Researcher: The target is a DUF7344 domain-containing protein from Halobacteriales.

Target sequence: MAVEHGEGLPGHVVDDLLASPRRRRLLGILRREDRPVCLTELATELAAAGPDGSTEAVSAAERRAVEARLREEDVPKLLATDVVAYDSTLDALSLSGSAAQVEPRLADEP

Starting nanobody, numbered sequentially along its chain: QVQLVESGGGMVQPGGSLRLSCAASGFTFDDVIMSWVRRAPGKGPEWVSTIGPGGSYIDYADSVKGRFTISRDNAKNTLYLQMNSLKPEDTALYYCAKFDWRDGTLDVYWGQGTQVTVSS

Structure prediction before any mutation:
């Protein structure tokens, strides 16, 4: 299935996507960076404690665990709804056509 | 070459049931994440359910939880979606999709879909 045009996501789909604190923070990072962000960078930031947490303190095991959850649980949902796009060369995510429907609800994210 | 062929769609009355199948070929079915996604008329795509390799992880959208059951038969390379207590809002084209993480990259493939219509 190719997603060629933005179509309106049903409201309950947006609610389901934003029910996960991890997905909310992930989408907030993508909005703030306004560029493709590789999954390793995303996982490291998501594993860090709060906004003041140091990514230098994130162990490889912590990063790998978060990265596995992103790849298995979050990326399929976000791609399926066209909220994010995946760049296979960079192994990176960016916001995509349906992101406009979720962005206003990310006021408290980075 | 990768093929995903959905079947089992049709027209049913509210409260009815359908079982969708997705026959897979051209890849190692056992090793990949599989999902069902649907697109209602005039709406954007909605993730429905995901099942991990070997069936170790299963999740559902809240809108279908308790009514739909995803499963896989790795011996037959087939993904299933059992849909019970169907409602008019379940009317959609239903796609299966593979999410195959290989060599640090994602290979995604979508089927062509099977139509489910729930109406009185």
């Amino acid at each position: 299935m190719a997603v060629e045009h933005g179509e309106g996501l049903p409201g309950h789909v947006v609610d389901d996507l934003l029910a996960s604190p991890r997905r909310r923070r992930l989408l907030g990072i993508l909005r703030r960076e306004d560029r493709p962000v590789c999954l390793t960078e995303l996982a490291t930031e998501l594993a860090a404690a709060g906004p003041d947490g140091s990514t230098e303190a994130v162990s490889a095991a912590e990063r790998r665990a978060v990265e596995a959850r992103l790849r298995e649980e979050d990326v399929p949902k976000l791609l399926a709804t066209d909220v994010v796009a995946y760049d296979s060369t960079l192994d990176a995510l960016s916001l995509s056509g349906s992101a406009a429907q979720v962005e206003p609800r990310l006021a408290d994210e980075p | 070459q990768v093929q995903l062929v959905e079947s089992g769609g049709g027209m049913v009355q509210p409260g009815g049931s359908l079982r969708l199948s997705c026959a897979a070929s051209g890849f190692t079915f056992d090793d990949v994440i599989m999902s069902w996604v649907r697109r209602a008329p005039g709406k954007g795509p909605e993730w429905v359910s995901t099942i991990g390799p070997g069936g170790s992880y299963i999740d559902y959208a809240d809108s279908v939880k308790g009514r739909f059951t995803i499963s896989r038969d790795n011996a037959k390379n087939t993904l299933y979606l059992q849909m019970n207590s169907l409602k008019p809002e379940d009317t959609a084209l239903y796609y299966c999709a593979k999410f195959d993480w290989r060599d640090g990259t994602l290979d995604v493939y979508w089927g062509q879909g099977t139509q489910v219509t729930v109406s009185s």

Modeller: Every structure and outcome here is computed, with nothing measured in a lab.

Researcher: Does the binder edit G52D give the target a stronger partner?

Modeller: No, a predicted weaker one, so the starting design remains our reference. G52 in CDR2 only grazes target E72. Aspartate puts a negative charge beside that glutamate, and they probably repel.

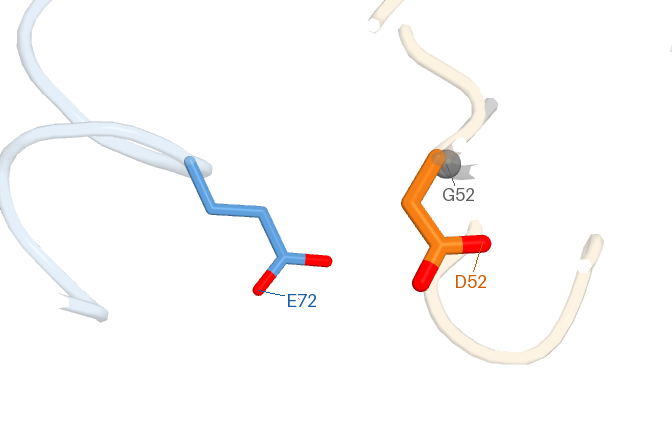
G52D beside target E72, with the old side chain gray, the new orange and target residues blue. Only one of the repeated predictions is pictured each time, with dashes for its possible hydrogen bonds; a bond that most other predictions lack is treated as absent in the text.

Researcher: Could W101H with L106I cost the binder some grip?

Modeller: Yes, the predicted grip loosens greatly. In CDR3, W101 nestles against target L39, R71, V75 and Y86 and hydrogen-bonds to R71's backbone. Binder L106 meets target Y86 through packing and a backbone hydrogen bond. The mutant cannot be placed reliably. Histidine may be too small to replace tryptophan, but neither edit is isolated.

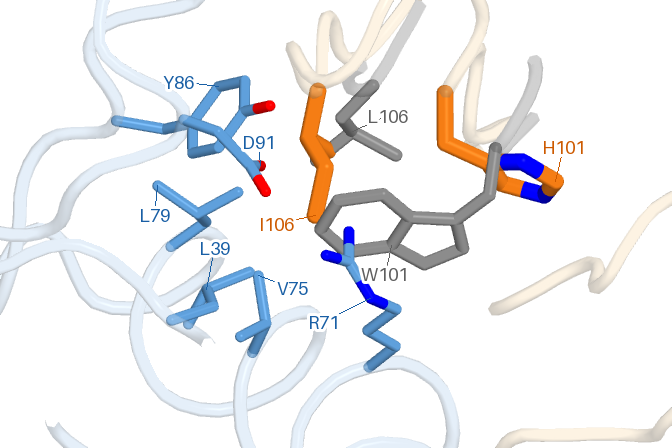
W101H and L106I laid onto the earlier pose, with target L39, R71, V75 and Y86.

Researcher: Does D107S do anything to binding at all?

Modeller: Yes, it strengthens predicted binding, and this mutant becomes the reference. Neither residue at this CDR3 position keeps contact with the target, so contacts don't explain the gain. Shedding a negative charge may help against an acidic target.

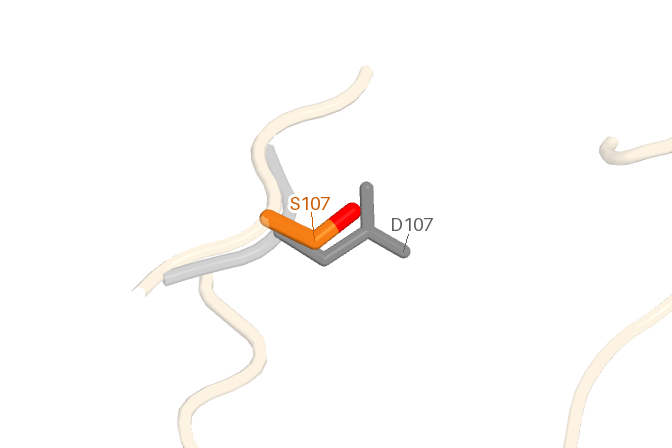
D107S, with no target residue near enough to draw.

Researcher: Do T50Y and P53K compromise recognition of the target?

Modeller: Yes, predicted recognition suffers badly. Both original CDR2 residues brush target E72, and T50 also skims target P76. No dependable pose emerges afterwards. Tyrosine might crowd the interface, or losing proline might reshape the loop.

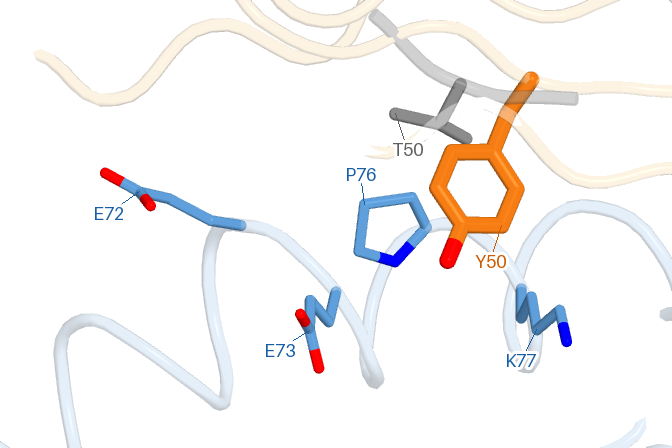
T50Y with target E72, E73, P76 and K77.

Researcher: Compared with the reference, does F99L with T105H improve binding?

Modeller: No, modelled binding declines sharply. In the reference's CDR3, F99 rests on target P76 and L79, and T105 on target Y86 and D91. The mutant's placement is uncertain, and either edit could be responsible.

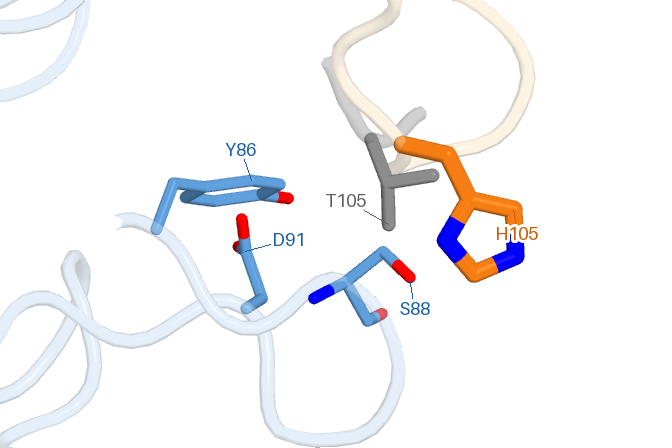
T105H with target Y86, S88 and D91.

Researcher: Does F99H alone make a stronger partner?

Modeller: No, a far weaker one is predicted, with no trustworthy pose. Histidine keeps a ring but is smaller and more polar, which probably suits the nonpolar patch at target P76 and L79 poorly.

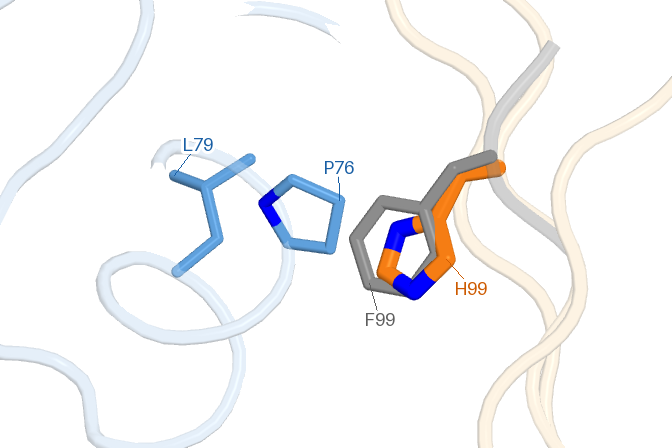
F99H with target P76 and L79.

Researcher: Could F99T with T105S loosen the grip?

Modeller: Yes, the computed grip is much looser. Both side chains shrink, removing the ring against target P76 and L79 and a methyl group near target Y86 and D91. The new contacts are uncertain. Given F99H, losing phenylalanine could suffice, though T105S may contribute.

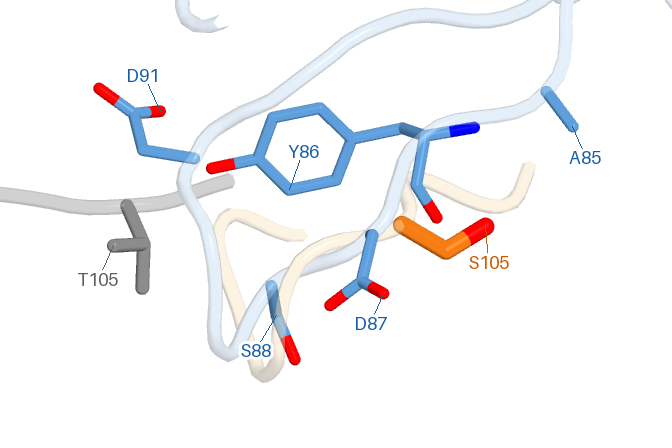
T105S laid onto the earlier pose, with target Y86, S88 and D91.

Researcher: Do Y57S and L106V affect binding?

Modeller: Yes, they greatly weaken predicted binding, leaving no convincing pose. Y57 in CDR2 lies against target E72 and E73, and binder L106 against target Y86. Shorter side chains may fail to reach those partners, but their effects can't be separated here.

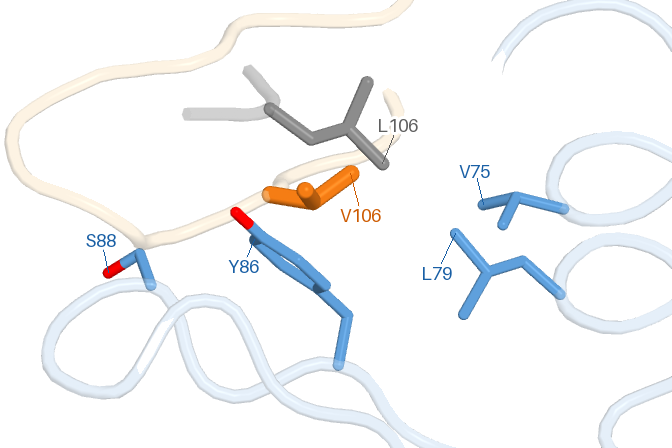
L106V laid onto the earlier pose, with target V75, L79, Y86 and S88.

Researcher: Does P53A with F99P compromise recognition?

Modeller: Yes, severely in the prediction, and the binder's position is unresolved. P53 has only a glancing contact with target E72. Proline at 99 removes the aromatic ring from target P76 and L79 and may distort CDR3, although P53A could share the blame.

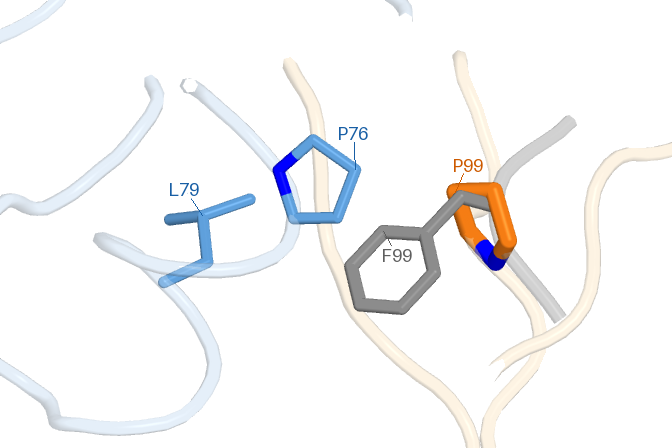
F99P laid onto the earlier pose, with target P76 and L79.

Researcher: Does the I33H mutant bind better than the reference?

Modeller: No, expected binding falls steeply. I33 in CDR1 sits against target E72, whereas the mutant has no reliable fit. Isoleucine may cover the glutamate's carbon stem in a way a flat, polar ring cannot.

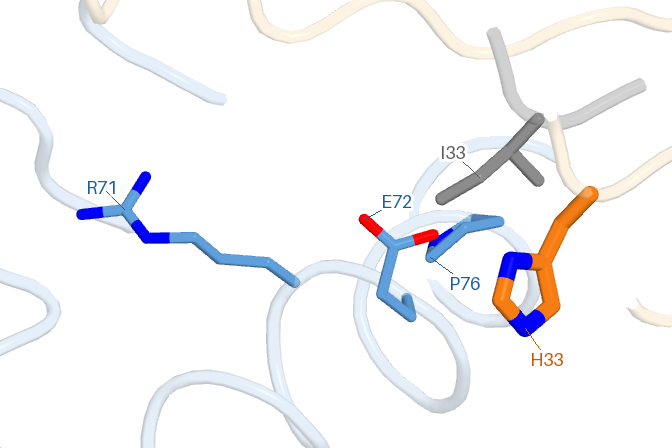
I33H with target R71, E72 and P76.

Researcher: Do F29V and T105R give the target a stronger partner?

Modeller: Yes, a stronger one is predicted, and both join the reference. Where threonine meets target Y86 and D91, arginine lies along target S88 and D91 and hydrogen-bonds to S88's backbone. Its reach and positive charge plausibly suit that site. Position 29 in CDR1 has no lasting target contact either way, but an indirect contribution remains possible.

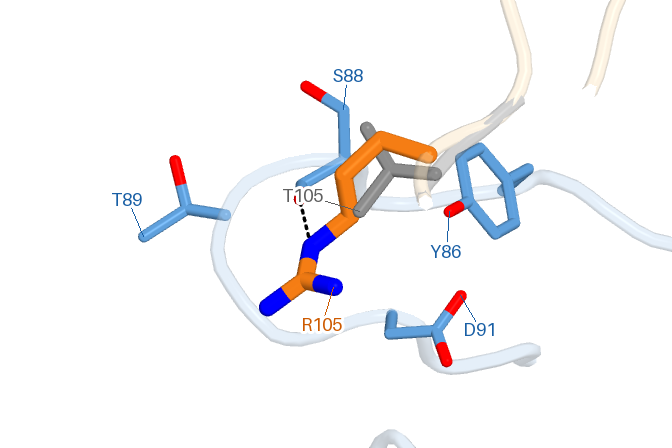
T105R with target Y86, S88, T89 and D91.

Researcher: Could R105V cost some grip?

Modeller: Yes, the modelled grip loosens. Valine only grazes target Y86 and S88, giving up arginine's hydrogen bond and packing. It is probably too short, and the loss shows that position 105 matters in its own right.

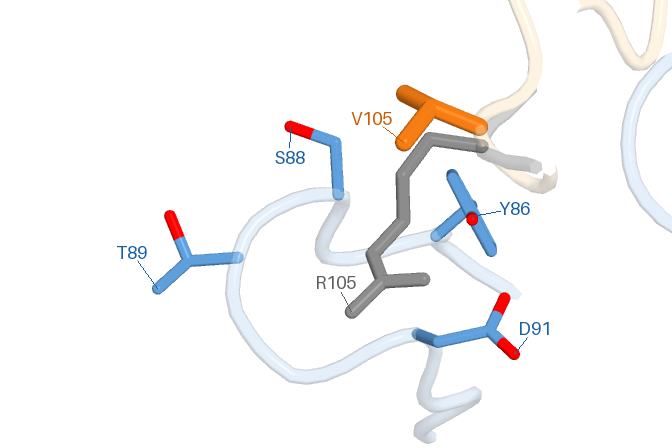
R105V with target Y86, S88, T89 and D91.

Researcher: Does T50Q with S56G do anything to binding?

Modeller: Yes, it strengthens predicted binding, and the reference takes both CDR2 edits. T50 has no persistent contact in the previous reference, while the longer glutamine hydrogen-bonds to the backbone of target E72. Binder framework residue W47 also gains packing against target A80. Position 56 makes no regular contact before or after. The new bond is a plausible cause, though glycine could help by freeing the loop.

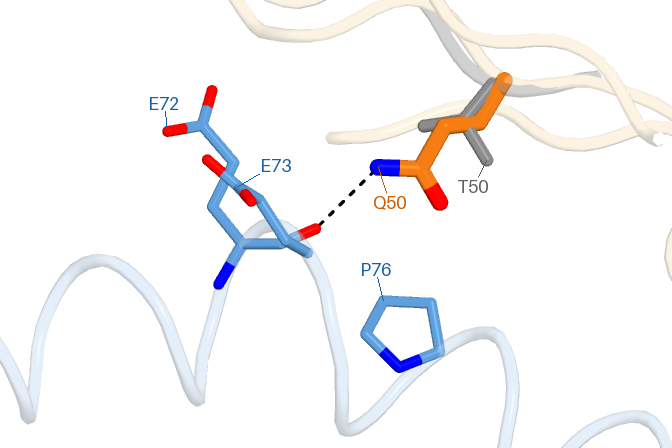
T50Q with target E72, E73 and P76.

Researcher: Does G52L compromise recognition?

Modeller: No, predicted recognition is about the same, and the reference stays. Leucine gains packing against target E72 that glycine lacks, but binder Y57 loses touch with target E72 and E73, perhaps cancelling the gain. Tolerance of leucine suggests that aspartate's problem here is charge rather than size.

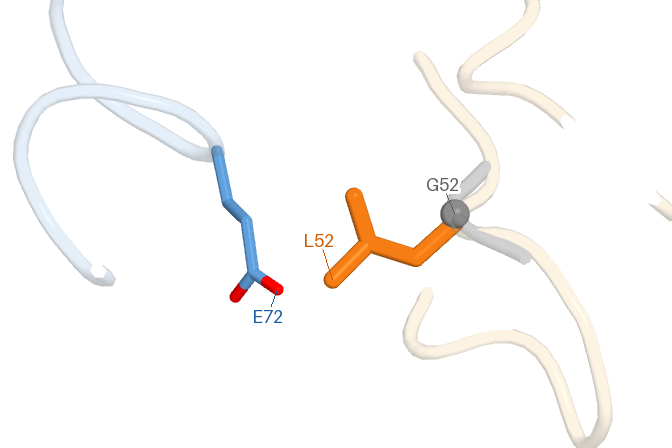
G52L with target E72.

Researcher: Does Y57V with G104N improve binding over the reference?

Modeller: No, computed binding is on a par, so neither is kept. Valine gives up tyrosine's contacts with target E72 and E73. In CDR3, asparagine settles against target R71, where glycine only skims target R71 and D91. The changes may offset each other, or both may matter little.

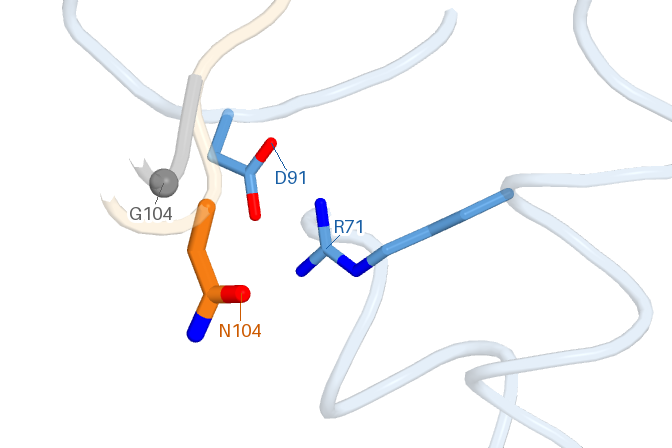
G104N with target R71 and D91.

Researcher: Does R105F make a stronger partner?

Modeller: No, an equivalent one is predicted, so arginine stays. Phenylalanine keeps the packing against target S88 but loses the hydrogen bond and the contact with target D91. Alongside valine's result, this suggests that reaching S88 with a large side chain matters more than charge.

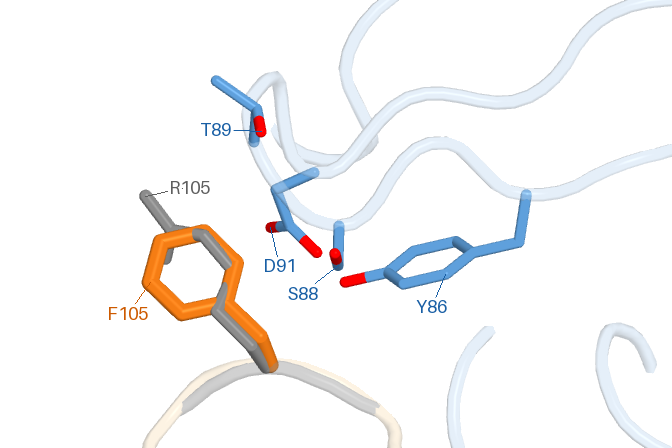
R105F with target Y86, S88, T89 and D91.

Researcher: Could L106T cost the binder some grip?

Modeller: Yes, the predicted grip loosens drastically. Threonine loses both the packing and the backbone hydrogen bond with target Y86. Binder V37 and P45 also part from target A80, and binder R105 loses its bond to target S88. Leucine's nonpolar bulk probably seats CDR3 and, through it, the wider interface.

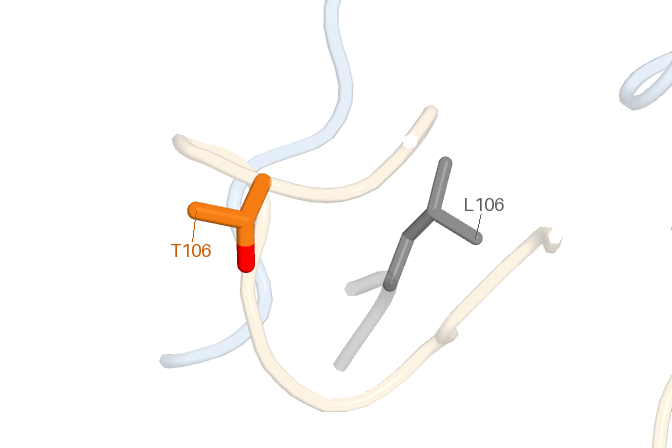
L106T, with the old binder laid onto the new pose and no target residue near enough to draw.

Researcher: Do R105Q and L106Q change binding at all?

Modeller: Yes, modelled binding is far weaker. Q105 merely brushes target S88, and Q106 loses hold of target Y86. Binder S107 now meets Y86, while binder W101 loses target L39. This fits a need for leucine at 106, though the pair doesn't isolate it.

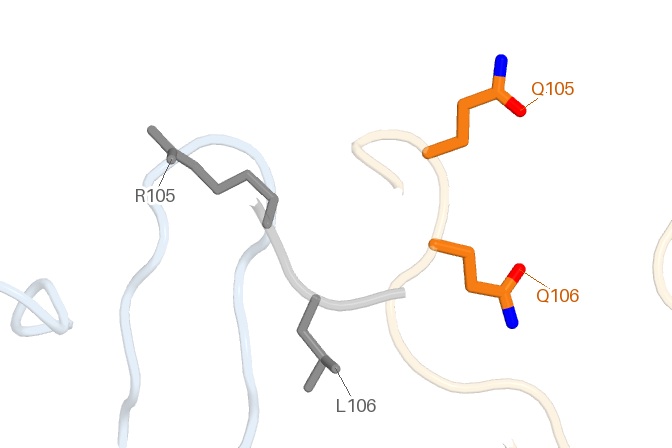
R105Q and L106Q, with the old binder laid onto the new pose and no target residue near enough to draw.

Researcher: Which design is best overall?

Modeller: The one carrying F29V, T50Q, S56G, T105R and D107S, which is predicted to bind far better than the start.

Final sequence: QVQLVESGGGMVQPGGSLRLSCAASGFTVDDVIMSWVRRAPGKGPEWVSQIGPGGGYIDYADSVKGRFTISRDNAKNTLYLQMNSLKPEDTALYYCAKFDWRDGRLSVYWGQGTQVTVSS

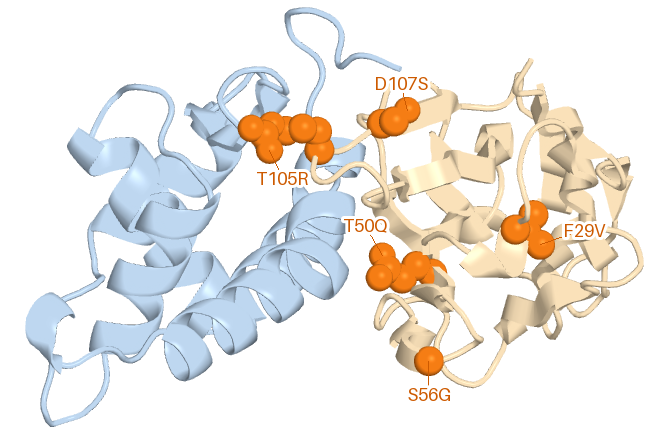
The final complex, with the target pale blue, the binder pale orange and side chains that differ from the start as orange spheres.

Researcher: What does this target want from a binder?

Modeller: The predictions favor a nonpolar core: F99 against target P76 and L79, L106 against target Y86, and I33 against target E72. A single polar replacement at any of these is very costly. W101 spans target L39, R71, V75 and Y86 and looks important too, though it changes only in a pair.

The framework adds contacts that no edit tests directly, including binder V37, P45, W47 and W110 around target A80, a hydrogen bond from binder E46 to target H12, and a salt bridge from binder D59 to target K77.

Around that core, the predictions favor a large side chain at 105, either arginine or phenylalanine, serine over aspartate at 107, and glutamine at 50 reaching target E72's backbone, together with glycine at 56. They argue against a negative charge at 52, a short valine at 105, and smaller or more polar residues in the core.